# Designing an antibody Fv against ribosomal protein bL12

A loop glycine just past the end of a helix marks this site on large ribosomal subunit protein bL12 from Pseudomonas aeruginosa. Having no side chain, it lets a binder come right up to the backbone.

Target sequence: MALTNEDIINAVSEMSVMQVVELIKAMEEKFGVTAAAATVAAAGPAAAAAEEQTEFTIVLAEAGDKKVNVIKVVRELTGLGLKEAKAVVDGAPGVVKEGASKEEAEAAKKALEEAGAKVELK

Starting Fv: VH: QVQLVQSGAEVKKPGASVKVSCKAFGYTFTDHNIHWVRQAPGQGLEWVGWIFQDDGYTRYAQKFQGRVTMTRDTSISTAYMELSRLRSDDTAVYYCARQAEPGSFYFDSWGQGTMVTVSS VL: DIQMTQSPSSVSASVGDRVTIACQASQYISNYLNWYQQRPGKAPQLLIYKASTLQSGVPSRFSGSGSGTDFTLTINSLQPEDFATYYCQQGSSPPLTFGGGTKLEIK

Predicted complex (target, then binder):
Amino acid sequence: MALTNEDIINAVSEMSVMQVVELIKAMEEKFGVTAAAATVAAAGPAAAAAEEQTEFTIVLAEAGDKKVNVIKVVRELTGLGLKEAKAVVDGAPGVVKEGASKEEAEAAKKALEEAGAKVELK
Amino acid sequence: QVQLVQSGAEVKKPGASVKVSCKAFGYTFTDHNIHWVRQAPGQGLEWVGWIFQDDGYTRYAQKFQGRVTMTRDTSISTAYMELSRLRSDDTAVYYCARQAEPGSFYFDSWGQGTMVTVSS
Amino acid sequence: DIQMTQSPSSVSASVGDRVTIACQASQYISNYLNWYQQRPGKAPQLLIYKASTLQSGVPSRFSGSGSGTDFTLTINSLQPEDFATYYCQQGSSPPLTFGGGTKLEIK
């Protein structure tokens, strides 16, 4: 009598998590392979680490010596009024904008740095 | 209560200029940016630019840079958009729209629209 | 510039139906997505801002969802006054851009 795939599935389904782990280890030893590639692909921080960041926070680290120019750029980026934009620049270090794309964040950093600020993208 | 009332329809020839007004009611005019958005007949919406009512600072879409001028008169709570060197493809309804809050680009009040027709 | 792709371009539906309208941004815009209704011959009116927040006075049969690049406007139990054109608009960065519109027609 031959074991069917269904017989094997039924037997494994009755095992505890620890028993399944021991079975996997035994199979790895017998067949000279590792399940790590499948486990890593399914669960690992390594898979998450391969993805590029899609959302950026634009942080004004330092306003620099030319605050008027920085205020102008902040207004263009955010649509803030003069008072609110001045408060952002005077309150450096601080957040200019959250939820920016990579393209937007890089363009904003360039514009703010050309105005004399120091900028971090987080 | 918030209301934006625009000037009446205009018919212009190619090469002319048009100036559209937008009078604001029911709120503190200088607290809100005004944007201008246009809609060609049977078409979608196209952003033209904005003006900060507090100090008159402006930003225009690149397509209109050099042809559009946005101004305001805070004493009568009125924003203006002037478009020069008109072409037939400038035929559209022009809307003013109020930015609802600082730092967020959405429009909670719109004028009734001003039809500008440019015909040869 | 951020391109907004709206689908479908038109839809035919009956009073009482449920309709969904999709909007896709060409780049990440977080929740900076707004929806407007435009009735024939009228100015646009704000329905939803920041993807899912209902504007004051808008009926609860309207709802919005999504974040990042993919957004949906849903209208539950259509009413006669809902037959209009709907636009999405990104509010992430200038130039501010609109979807091509979705015309909702009575069947």

Numbering is sequential along each chain, not by an antibody scheme. Binder residues are marked VH or VL, and unmarked residues belong to the target. At the start, VH surrounds that glycine, G79, and the neighboring helix residues R75 and E76, while VL meets E55 and the stretch from K97 to E104.

All structures and outcomes here come from computational prediction, not from an assay. Each variant is built on, and compared with, the best design so far, called the template.

## 1. VL I29D and VL S93N

VL I29 in CDR-L1 only grazes G99, and VL S93 in CDR-L3 rests against E104. The variant ranks lower. The asparagine hydrogen-bonds to E104, but the aspartate finds no steady partner and VL Q27 loses S101. A charge at a normally buried position may disturb CDR-L1, though neither substitution is tested alone.

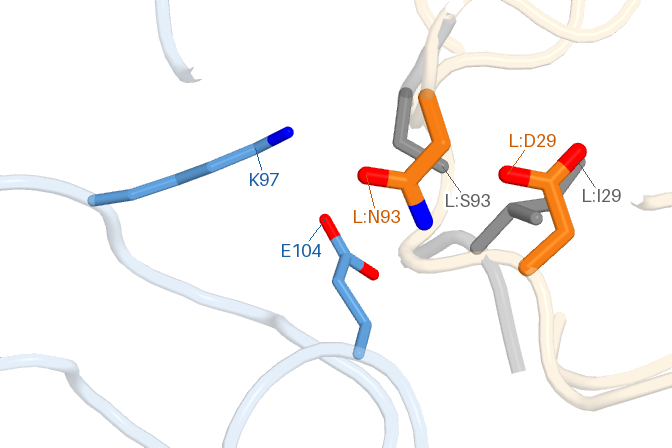
VL S93N and VL I29D with K97 and E104, showing old side chains in gray, new ones in orange and target residues in blue. Here and below, any dashes link polar atoms that lie close in one sampled model; the description keeps to bonds found in a majority of the models.

## 2. VL S93R

The same serine beside E104 becomes arginine, and the modelled interface deteriorates. VL R93 forms a salt bridge with E104 and a hydrogen bond to S101, while the CDR-H2 aromatics lose contact with K72, E76 and G81. Accommodating a larger residue here may cost VH some of its fit.

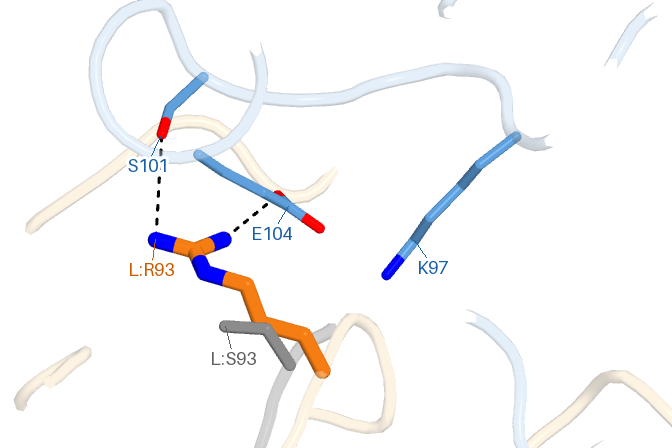
VL S93R with target K97, S101 and E104.

## 3. VH G103R

VH G103 in CDR-H3 lies at the edge of contact with T78, G79 and L80. Arginine is computed to be favorable and enters the template. It lies against T78, makes a backbone-to-backbone hydrogen bond with it, and also bonds to the backbone of V96. The long side chain probably helps by spanning the gap from the target's loop to its strand.

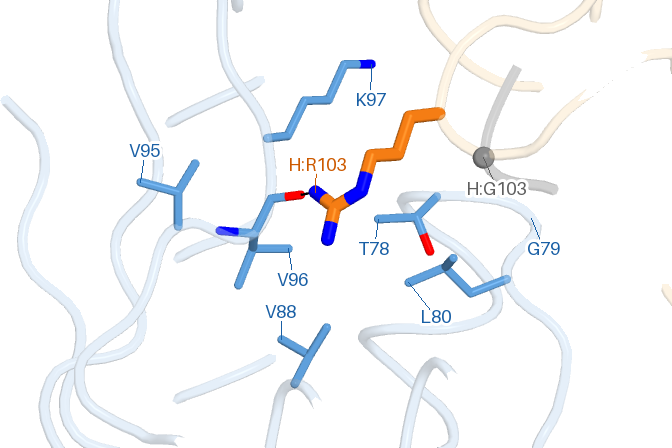
VH G103R with target T78, G79, L80 and V96 among the residues drawn.

## 4. VH F52H and VH P102M

VH F52 in CDR-H2 covers R75, G79 and L80, and VH P102 in CDR-H3 touches L80. The pair underperforms in silico. Methionine keeps the L80 contact, but histidine shifts to G81 and bonds to its backbone, while VH D54 loses R75 and L82. The smaller, more polar ring is a plausible cause, although methionine may share the blame.

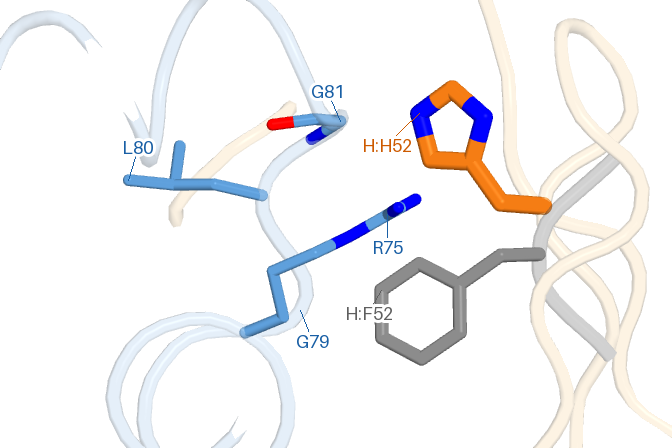
VH F52H with target R75, G79, L80 and G81.

## 5. VH W50H

Histidine replaces the CDR-H2 tryptophan that leans on E76 and G79. This is computed to be unfavorable. VH H50 makes no lasting contact, and the salt bridge between VH R59 and E76 disappears. The smaller ring seems unable to fill the space at the end of the helix.

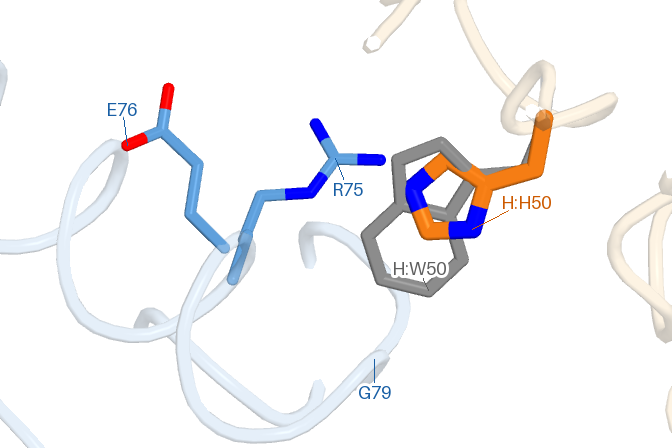
VH W50H with target R75, E76 and G79.

## 6. VH D54L

VH D54 in CDR-H2 pairs with the charge of R75 and hydrogen-bonds to the L82 backbone. With leucine there, the design ranks lower. Leucine can make neither interaction, and VH F52 slips from R75, G79 and L80 toward G81. The carboxylate likely helps hold this loop in place.

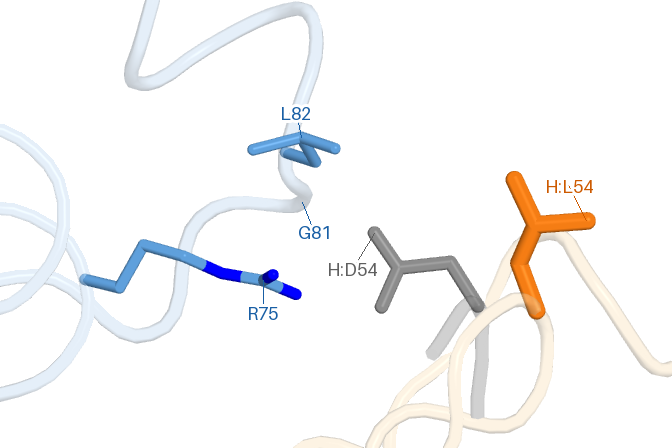
VH D54L with target R75, G81 and L82.

## 7. VL Y28N and VL Y32Q

In CDR-L1, VL Y28 contacts T54, E55 and S101, while VL Y32 touches K97 and G99 and bonds to the E98 backbone. The ranking is essentially unchanged, and the template stays. VL N28 keeps S101, adding a hydrogen bond from its own backbone, whereas VL Q32 has no steady contact. New interactions, including a bond from VL S30 to E55, may offset the missing rings.

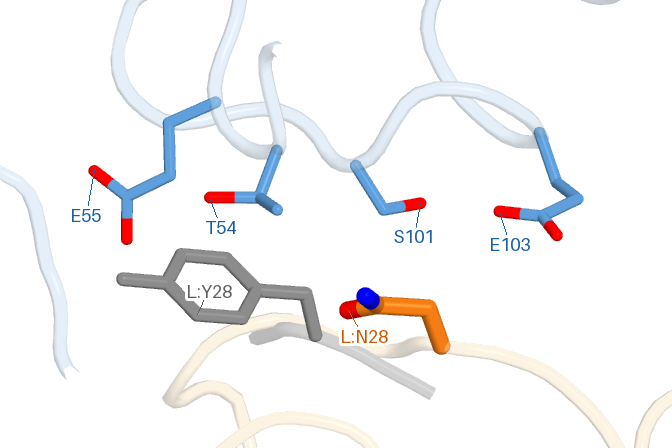
VL Y28N with target T54, E55, S101 and E103.

## 8. VH F105L

VH F105 in CDR-H3 sits against T78 and G79. On changing it to leucine, the modelled interface deteriorates sharply. Leucine hardly reaches either residue, and E76 loses its contacts with VH W50 and VH Y57 side chains as well as its salt bridge to VH R59. Hydrophobicity alone appears insufficient, since this exposed backbone probably needs a broad, flat partner.

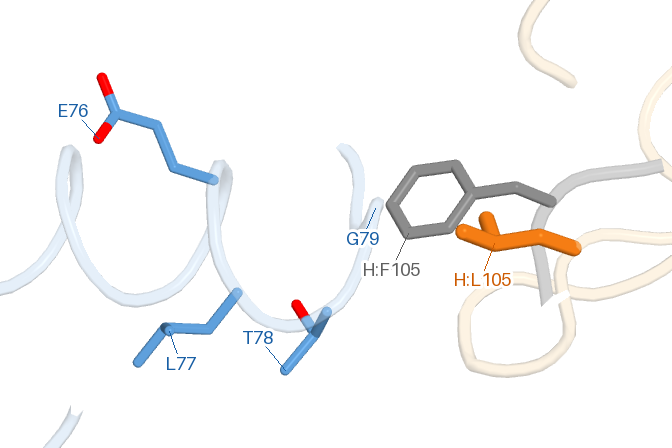
VH F105L with target E76, L77, T78 and G79.

## 9. VH F105W

The phenylalanine over T78 and G79 now becomes tryptophan. The variant ranks about level with the template and is not kept. Tryptophan retains both contacts and adds L77, but VH F52 trades its usual partners for G81. The local gain and the displacement nearby may cancel out.

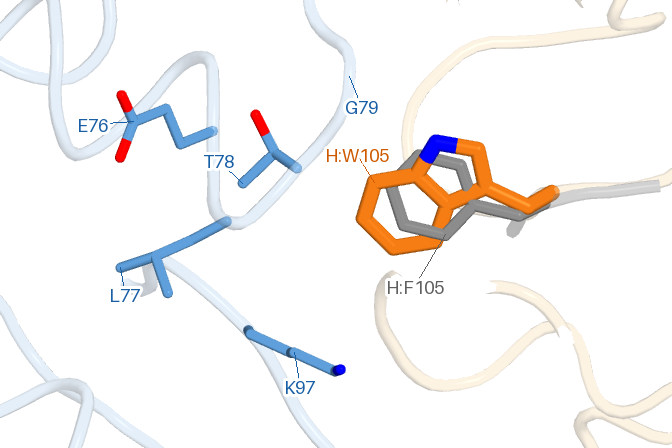
VH F105W with target E76 through G79 and K97.

## 10. VH F52N

Asparagine takes the place of the ring covering R75, G79 and L80. The substitution is computed to be unfavorable. VH N52 only brushes the target, and VH D54 again loses R75 and L82. Together with the histidine variant, this suggests that smaller polar residues cannot supply the surface needed here.

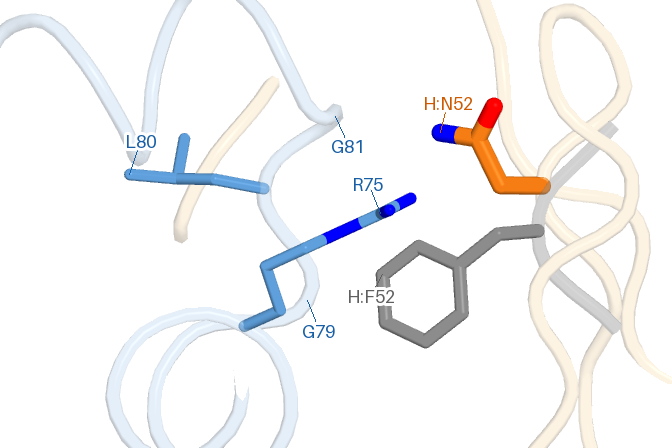
VH F52N with target R75, G79, L80 and G81.

## 11. VH F52W

Tryptophan is tried at the same position over R75, G79 and L80. It is neutral in silico, so phenylalanine stays. The indole spans G79, L80 and G81 and bonds to the G79 backbone, while VH N33 loses its own bond there and VH D54 loses its salt bridge. A large aromatic face apparently preserves enough coverage to balance those losses.

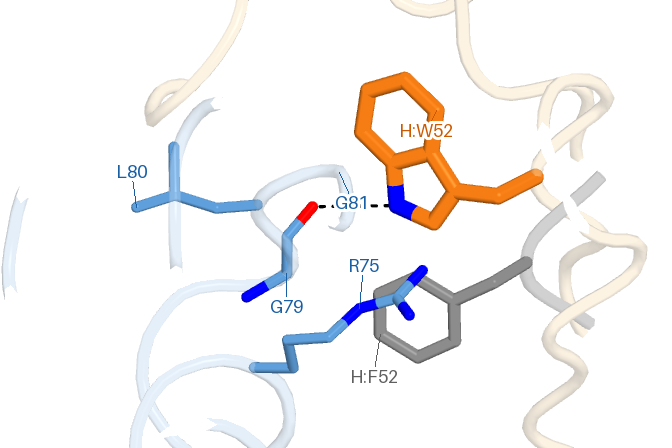
VH F52W with target R75, G79, L80 and G81.

## 12. VH T58A

VH T58 in CDR-H2 has no steady contact with the target. With alanine, the modelled interface improves, and the substitution is carried forward. Alanine makes no steady contact either; far away, VL Q27 gains E103 and VL Y32 loses K97. These contacts do not explain the result.

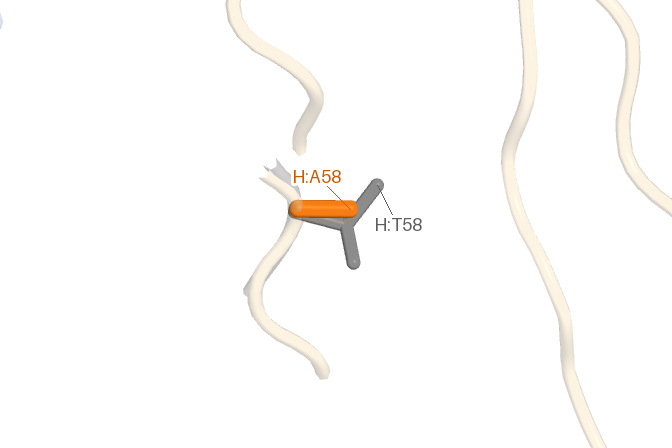
VH T58A, with no target residue near enough to draw.

## 13. VH F105L and VL Y28L

VH F105 covers T78 and G79, while VL Y28 now touches E55, G99 and S101 and hydrogen-bonds to E55. The double substitution underperforms in silico. VH L105 again falls short of the loop, and VL L28 contacts T54 and S101 without the E55 bond. Variant 8 points to the VH substitution as the likely cause, leaving the VL contribution unclear.

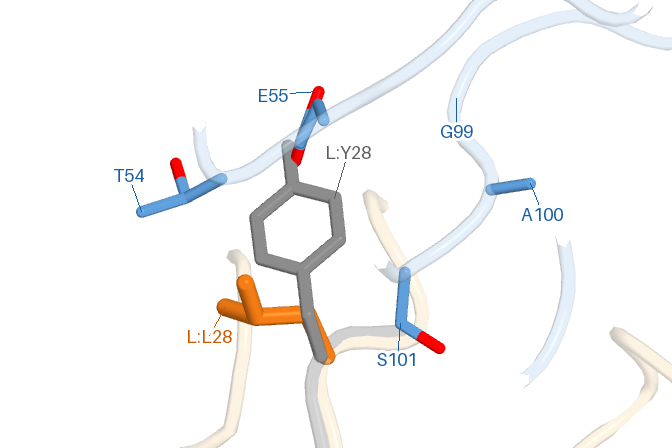
VL Y28L with target T54, E55, G99, A100 and S101.

## 14. VL Y32K and VL T53N

VL Y32 bonds to the E98 backbone, and VL T53 in CDR-L2 has no stable target partner. This variant ranks slightly higher and becomes the template. Lysine keeps the E98 bond despite approaching the like-charged K97, and asparagine stays off the target. Meanwhile, VH R103 takes over the L80 contact from VH P102. The small gain has no obvious explanation and cannot be assigned to either substitution.

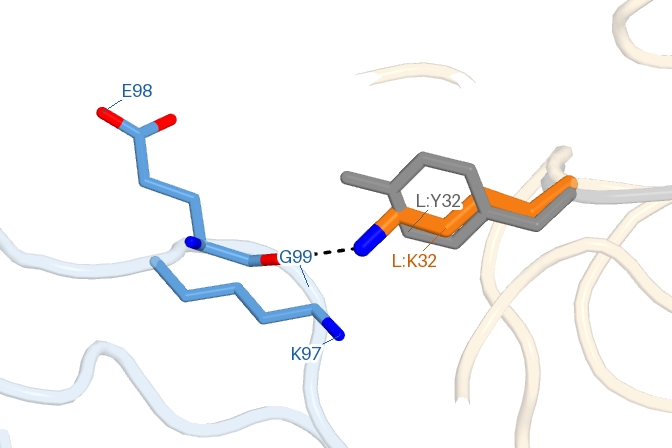
VL Y32K with target K97, E98 and G99.

## 15. VH H32S and VH R103S

VH H32 in CDR-H1 makes no lasting contact, whereas VH R103 engages T78, L80 and V96. The two serines are computed to be strongly unfavorable. VH S103 keeps the backbone bond to T78 but gives up the V96 bond and the packing against T78 and L80. That fits a role for the arginine side chain, as in variant 3, though VH H32S may also contribute.

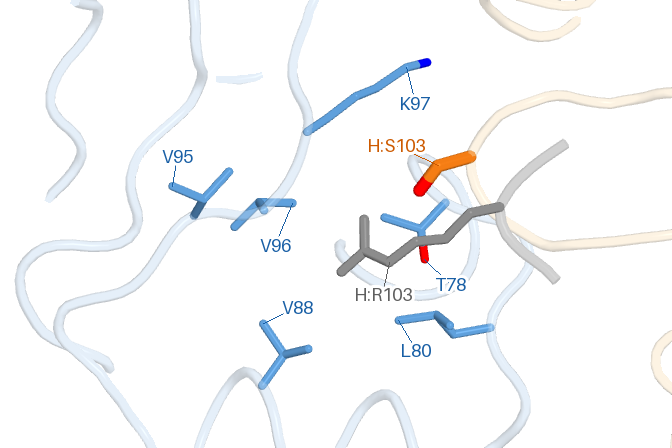
VH R103S with target T78, L80, V88, V95, V96 and K97.

## 16. VH F105W

Tryptophan again replaces the phenylalanine on T78 and G79, now in a template carrying the substitutions from variants 12 and 14. Here it ranks lower. It reaches L77 as before, but VH W50 and VH R59 lose packing against E76, and VH Y57 loses K72. The extra bulk may displace CDR-H2, at a cost that depends on the surrounding sequence.

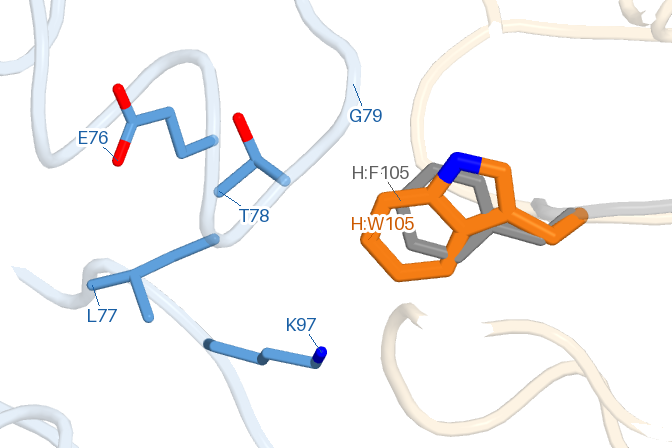
VH F105W with target E76, L77, T78, G79 and K97.

## The resulting design and what the target favors

The best design is variant 14, which carries VH T58A, VH G103R, VL Y32K and VL T53N. It ranks far higher than the start, and its interface is predicted with confidence.

Final Fv: VH: QVQLVQSGAEVKKPGASVKVSCKAFGYTFTDHNIHWVRQAPGQGLEWVGWIFQDDGYARYAQKFQGRVTMTRDTSISTAYMELSRLRSDDTAVYYCARQAEPRSFYFDSWGQGTMVTVSS VL: DIQMTQSPSSVSASVGDRVTIACQASQYISNKLNWYQQRPGKAPQLLIYKASNLQSGVPSRFSGSGSGTDFTLTINSLQPEDFATYYCQQGSSPPLTFGGGTKLEIK

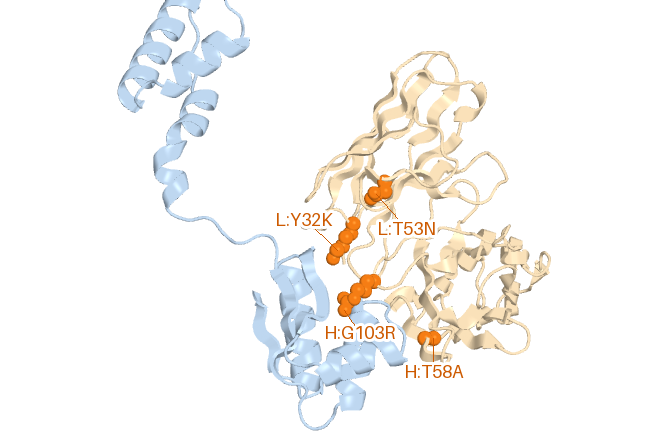
The whole final complex, with the target in pale blue, the binder in pale orange and side chains that differ from the start as orange spheres.

The predictions favor aromatic faces around G79: tryptophan at VH 50, phenylalanine or tryptophan at VH 52, and phenylalanine at VH 105. They also favor arginine at VH 103, reaching across T78 and L80 to V96. Complementary charges flank this core, with VH D54 and VH D55 facing R75 and VH R59 facing E76, though only VH D54 is tested. Alanine is preferred at VH 58 for reasons that remain unclear.

CDR-L1 appears more tolerant, accepting polar replacements for the tyrosines at VL 28 and VL 32 in the pairs tried, while the small serine remains the best choice seen at VL 93. The predictions argue against shrinking the central aromatics, enlarging VH F105, shortening VH R103 or making VH D54 hydrophobic. They also caution against adding a local contact that loosens the fit of VH around the helix end and glycine loop.